A lone cysteine lies on a strand of the target, a restriction endonuclease domain-containing protein from Salinibacter ruber. The 63-residue starting minibinder pairs a strand of its own with that one and lays a helix on either side. All structures and changes in binding described here come from computation, not measurement.

The target sequence is: MPTTARAADHQERWHEIISDPGLRELPYTVETNHRGQIVLSPRKNRHSVVQEQIQGLLDEHAPDGLQPTEFAIATAGGVKVADVIWMSPGRWEHMQETGDPSTLAPEICVEVMPESNDWESND

The starting binder is: MPAAPPKKIRFLALGRGESAAELRRRKRRIVRAIERRLGVEVESEEATEEDVDRFLAQLARLQ

This is the structural model for those sequences.
């Protein structure tokens, strides 16, 4: 409990946020930071095709698990949304026991880097 | 729509998931398949739960 106490607070905060229909209609992914503040990120359609392809590869090579996209995870630093994940059935069972979003991470997290960063623009 | 130009993909796997040996084998197979199918470089890491938190913190800049 103590190691996930902050994550549990972030679960509750996120539920309050996503119940707001105004936020759900925006073309943004909703996350929270370590203070529970709303972080909005523009959805990037260019990633959807690559994410779907990665889901297919996960399903092909690890078909005994689940591979959702845009999956929310409650962490000590806020609720974060991974591009694609994979989780075994046993892990998913444990994750469900921790709430929604889960405070346990899946076995695999995948992030697609946008091509607009070719320039090493993270100066 | 045509596939986007090559991208870098970060692939983070917990080192103590289901079977560690099995997960590592699947990880290698999946990483090779991504590189081959999508023509991208994959940055692959074994991680702890804390490392996953750090990885996810970077997502705010990528969404």

The cysteine is Cys109, and the binder's backbone hydrogen-bonds to the target from Glu107 to Met113. Each design mutates the incumbent, the best binder so far, and is compared with it.

With I9H + R10H + L14S + E18K, the binder is predicted to hold the target more loosely. No reliable pose emerges. In the incumbent, Ile9 rests on target Ile54, Arg10 on Met113 and Leu14 on Glu107. Shorter or more polar side chains plausibly weaken this strand's packing, though no single mutation can be blamed.

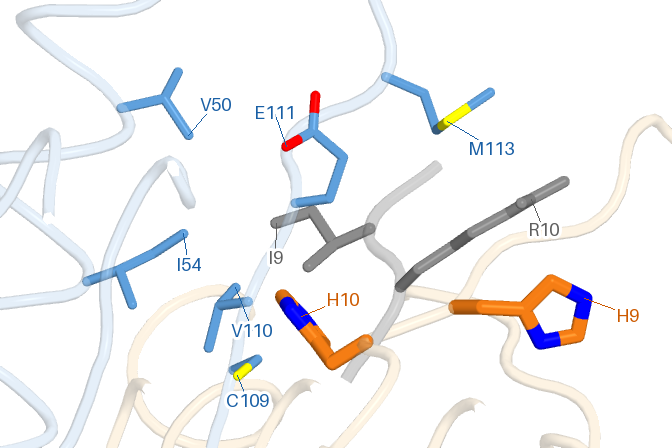
R10H and I9H on the earlier pose near target Ile54, Glu111 and Met113, with old side chains gray, new ones orange and target residues blue. Only one of the repeated predictions is pictured each time, with dashes for its possible hydrogen bonds; only those that persist from model to model count as bonds in the text.

Following E18K + L62I, the modelled complex is about equally stable. Binder position 18 has no steady partner with either charge, and Ile62 gives up only a glancing contact with target Lys44. Both loop positions appear peripheral.

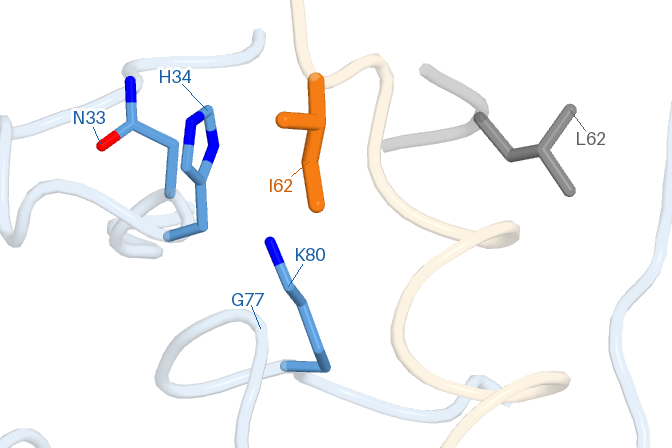
L62I, with the old binder laid onto the new pose, near target Asn33, His34, Gly77 and Lys80.

The screen predicts that R29N + L38I leaves binding essentially unchanged. On the binder's first helix, Asn29 only brushes target His61, where arginine packed, while Ile38 keeps target Gln53 and adds Leu57. The changes may offset each other, or both may be minor.

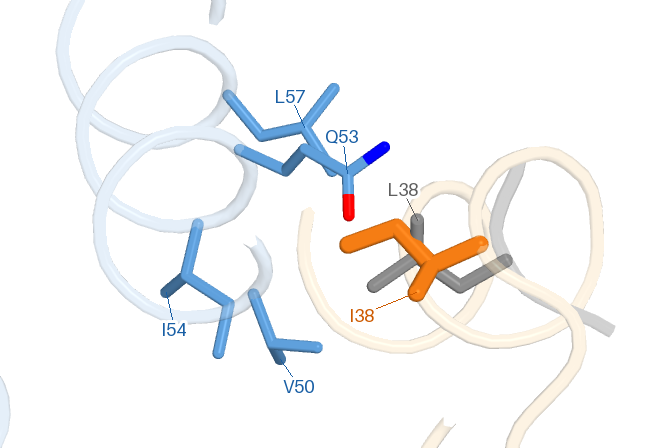
L38I beside target Val50, Gln53, Ile54 and Leu57.

L14N + L62Y is expected to hinder binding. The complex cannot be placed with confidence. Asparagine could keep the backbone hydrogen bond to target Glu107, but is a poor substitute for leucine's nonpolar packing there. The bulky tyrosine in the binder's tail may also contribute.

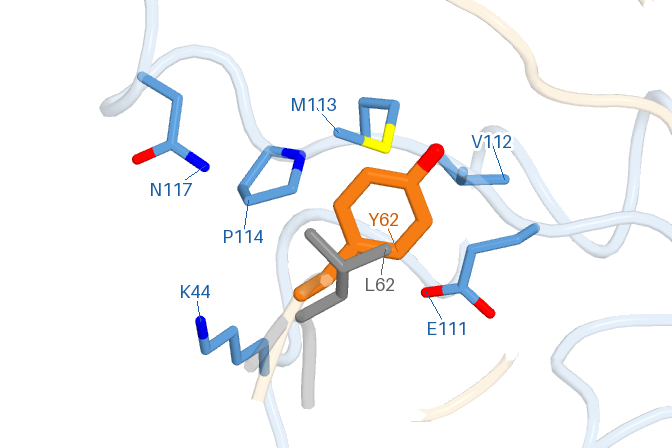
L62Y on the earlier pose near target Lys44, Glu111 and Met113.

Carrying K8A + L14M, the binder has a looser predicted grip. Its pose is uncertain. Alanine removes most of the side chain that lay on target Met113. Methionine keeps position 14 hydrophobic, so if that mutation is responsible, leucine's branched shape may matter too.

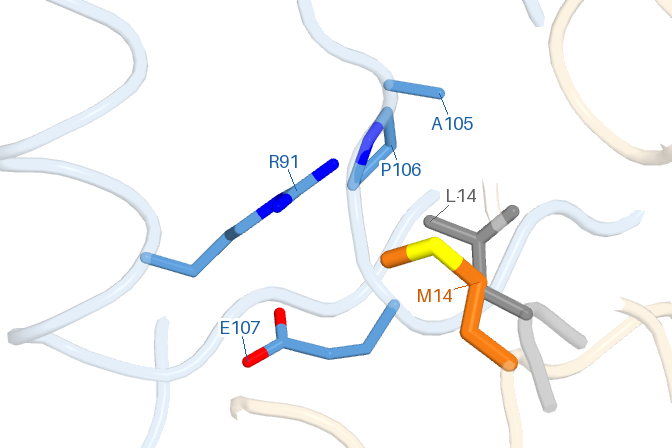
L14M beside target Arg91, Ala105, Pro106 and Glu107.

After K7E + E49D, the computed complex is less stable. No dependable pose remains. The binder's Glu49 formed a salt bridge with target Arg91, which the shorter aspartate may not reach. Glu7 should relieve the repulsion between lysine and target Arg46, but could introduce another with Glu115.

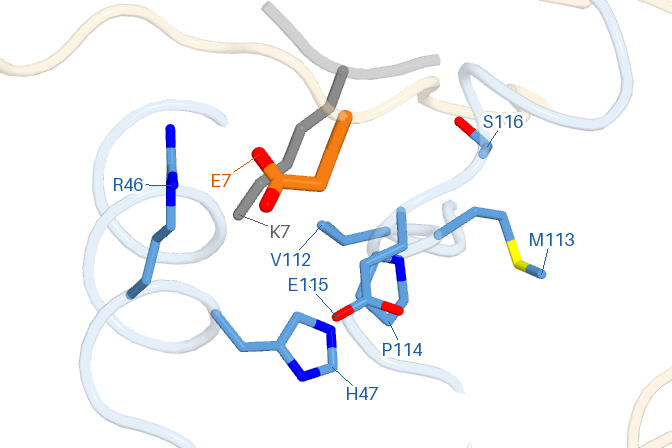
K7E near target Arg46, His47 and Glu115.

F11M + R29N is predicted to make little difference to binding. On the binder's strand, Met11 packs against target Ile108 and Val110 as phenylalanine did, and Asn29 again only grazes His61. A sizeable nonpolar side chain seems sufficient at position 11, even without a ring.

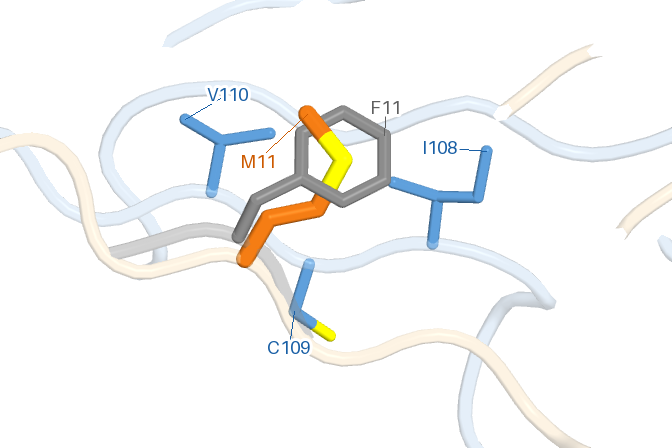
F11M against target Ile108, Cys109 and Val110.

In the model, E22R + L23I + E49D + L59K is roughly binding-neutral. Arg22 finds no steady partner, Ile23 loses leucine's packing on target Trp86, Glu107 and Ile108, and Asp49 loses the bridge to Arg91. Lys59, however, forms salt bridges with target Glu31 and Glu111 and a hydrogen bond to the Val81 backbone. A cation suits this acidic patch and may repay the losses.

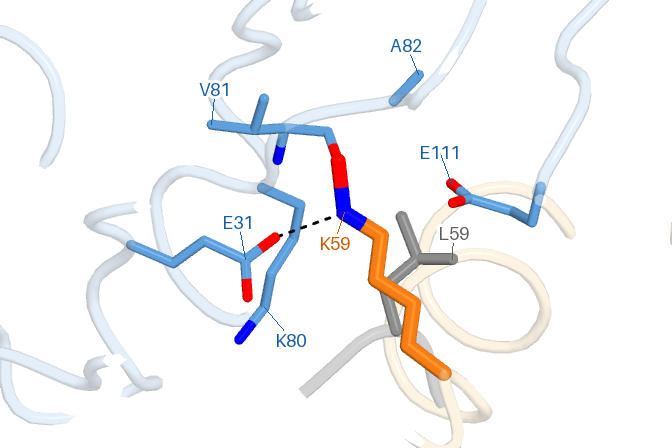
L59K among target Glu31, Val81 and Glu111.

With I9V + L56R, the binder is expected to bind more loosely. The prediction settles on no clear pose. Valine shortens the side chain that met target Ile54. On the second helix, Leu56 packed against target Ile73, Lys80 and Ala82, where arginine's bulk and charge would probably fit badly.

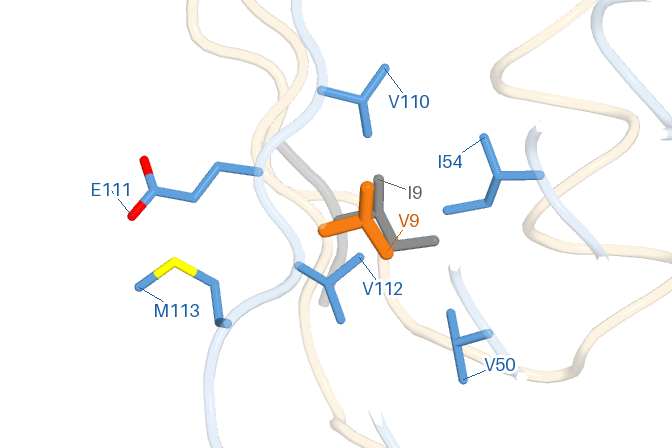
I9V near target Val50, Ile54 and Val112.

Following A33G + L59V, predicted stability stays about the same. Gly33 gives up alanine's packing on target His61, Val59 still meets Glu111, and the binder's Pro6 settles against Val50 and Val112. Smaller side chains appear tolerable at both mutated positions.

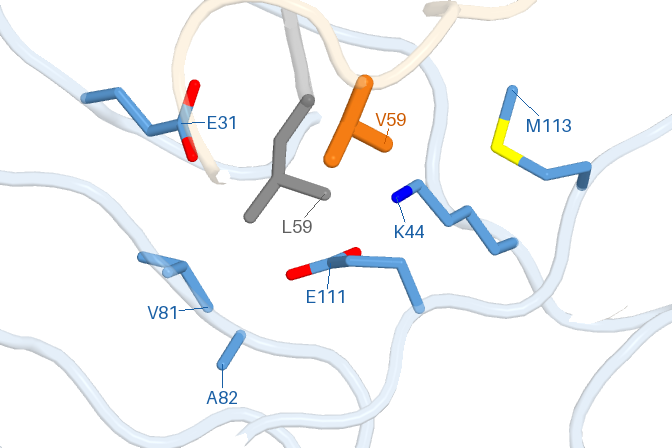
L59V near target Glu31, Ala82 and Glu111.

The screen predicts that L12V + A60S strengthens binding. Val12 keeps the backbone hydrogen bond to target Cys109, while Ser60 has no steady partner and the binder's Leu56 loses contact with Lys80. These contacts do not explain the gain, although valine's preference for strands might help. This design becomes the incumbent.

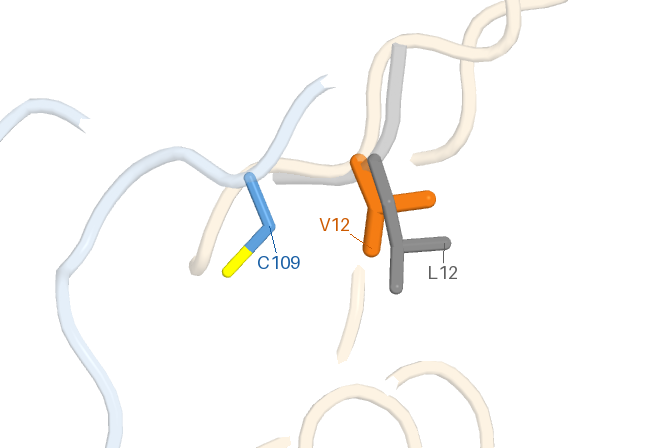
L12V beside target Cys109.

L14H + V52W is computed to hinder binding. No convincing pose is found. Histidine replaces the leucine lying on target Glu107, and tryptophan may be too large where valine met Ala105. Every replacement of Leu14 so far has accompanied a lost pose, though always alongside other mutations.

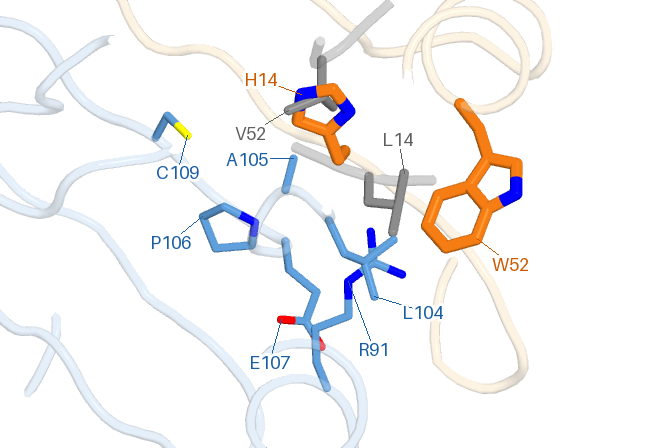
L14H and V52W near target Arg91, Ala105 and Glu107.

Bearing P6V + K7R + L23M + R61E, the binder is predicted to bind more tightly. Val6, Arg7 and Met23 touch the target only lightly, but Glu61 forms a salt bridge with target Lys80, and the binder's Ser60 now hydrogen-bonds to Glu31. These polar contacts may outweigh the lost bridge between binder Arg37 and target Glu60. All four mutations are carried forward.

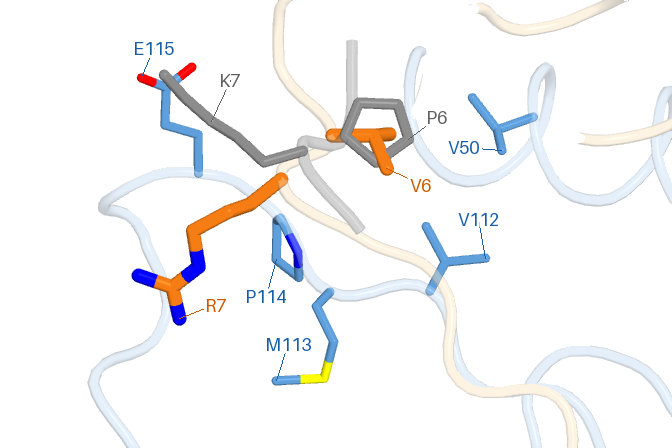
K7R and P6V near target Met113, Pro114 and Glu115.

After G15M + E18D, the modelled complex is more stable. Neither loop position contacts the target steadily, before or after, and the binder's Arg16 moves near the like-charged target Arg91. The contacts offer no explanation; the loop's conformation may be involved. Both mutations join the incumbent.

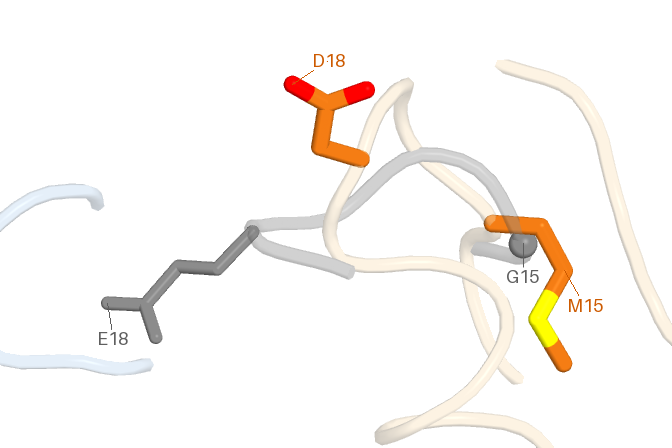
E18D and G15M, with the old binder laid onto the new pose and no target residue close enough to draw.

I34L + L59F is predicted to weaken binding. Leu34 keeps target Ile54 and Leu57, while Phe59 exchanges Lys80 for Cys109 and Val110. Meanwhile the binder's Leu38 loses Ile54 and its Phe55 loses Cys109. The new shapes may displace their neighbours, at a cost that a new bridge from binder Arg16 to Glu107 does not recover.

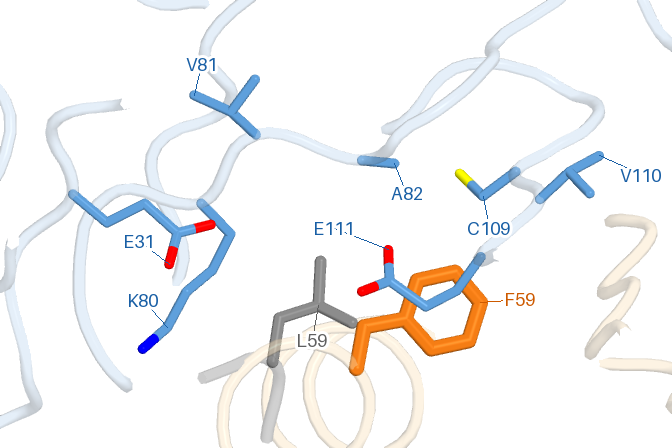
L59F among target Ala82, Cys109, Val110 and Glu111.

In the model, V6L + R10L hinders binding. Leu6 gains packing on target Val50 and Val112, but the binder's Pro5 leaves Glu115. Leu10 keeps the backbone hydrogen bond to Glu111 and loses arginine's contact with Met113. Arginine's reach, and perhaps its charge beside Glu111, may be worth more than the added packing.

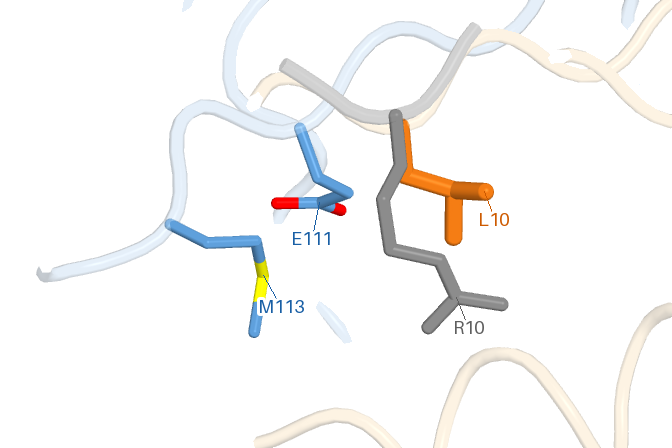
R10L beside target Glu111 and Met113.

With F11Q + A57K, the binder is expected to bind far more loosely. It has no trustworthy pose. Glutamine resembles the tolerated methionine in size but brings a polar amide to target Ile108 and Val110, suggesting that position 11 needs hydrophobicity. Lys57 could also be repelled by target Lys80.

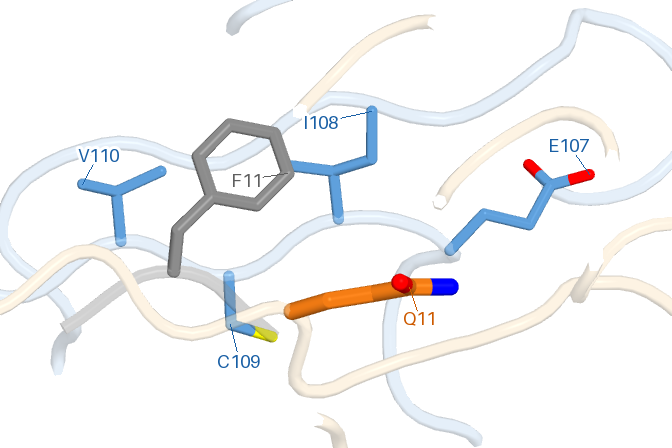
F11Q on the earlier pose near target Ile108 and Val110.

Following I34V + A57G, the computed complex is much less stable. Val34 keeps target Leu57 but no longer reaches Ile54, which the binder's Leu38 also loses, as it did alongside I34L. Isoleucine seems to fit best here. Gly57 keeps alanine's faint contacts but may destabilize the second helix.

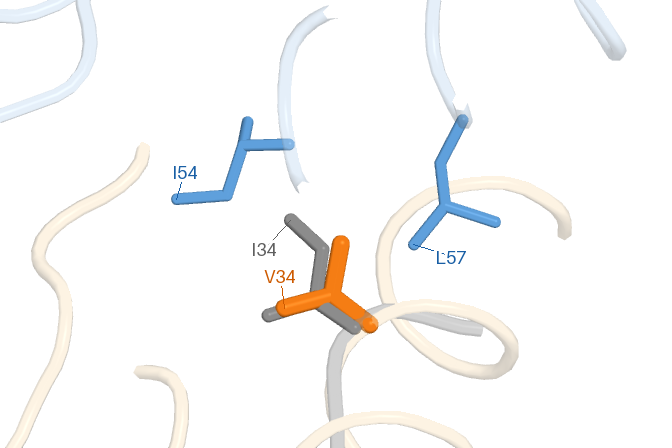
I34V beside target Ile54 and Leu57.

The screen predicts that P5A + I9L + A13T + L56R greatly weakens binding. The pose is left unresolved. Pro5 had rested on target Glu115, while Ile9 and Ala13 made only light contacts. Arginine at 56, now facing nonpolar target Ile73 and Cys109, is a likely contributor, although both designs containing it also alter Ile9.

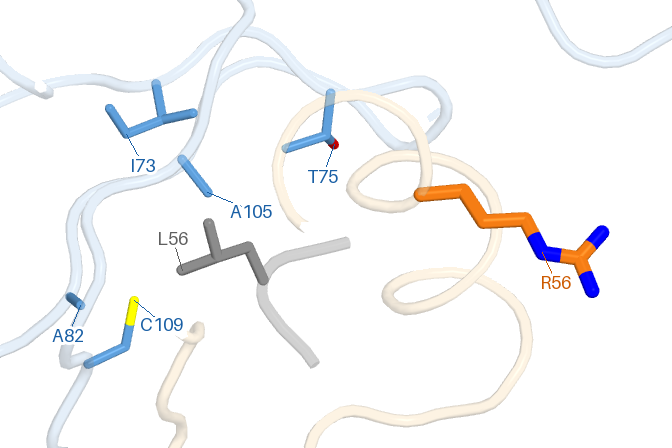
L56R on the earlier pose near target Ile73, Ala82 and Cys109.

The best design overall combines P6V + K7R + L12V + G15M + E18D + L23M + A60S + R61E. It has a confidently modelled interface and is predicted to bind far better than the start.

Its sequence is: MPAAPVRKIRFVALMRGDSAAEMRRRKRRIVRAIERRLGVEVESEEATEEDVDRFLAQLSELQ

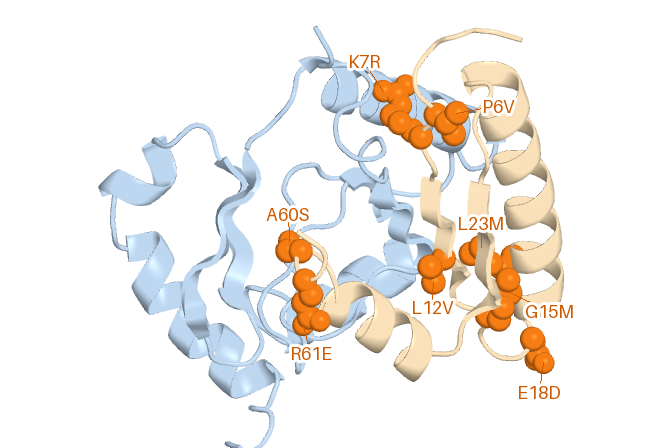
The final complex, with the target pale blue, the binder pale orange and side chains that differ from the start as orange spheres.

For this target, the predictions favor a binder whose positions 8, 10, 12 and 14 pair through the backbone with target Met113, Glu111, Cys109 and Glu107. They favor long side chains at 8 and 10 over Met113, isoleucine at 9, a large hydrophobe at 11 against Ile108 and Val110, valine at 12 and leucine at 14. On the first helix, nonpolar binder residues 30, 34 and 38 cover target Ile54, Leu57 and Leu58, preferably with isoleucine at 34, while Arg26 bridges to target Asp64. On the second, Val52, Phe55 and Leu56 cover target Ala105, Cys109 and Ile73.

Polar partners suit the margins, such as binder Ser60 by target Glu31 and the apparently dispensable Glu49 by Arg91. Position 59 accepts leucine, valine or lysine. The predictions argue against replacing Leu14, a polar residue at 11, arginine at 56, bulky rings at 52 or 59, and glycine or lysine at 57. Because every design changes several residues, each of these preferences remains an inference.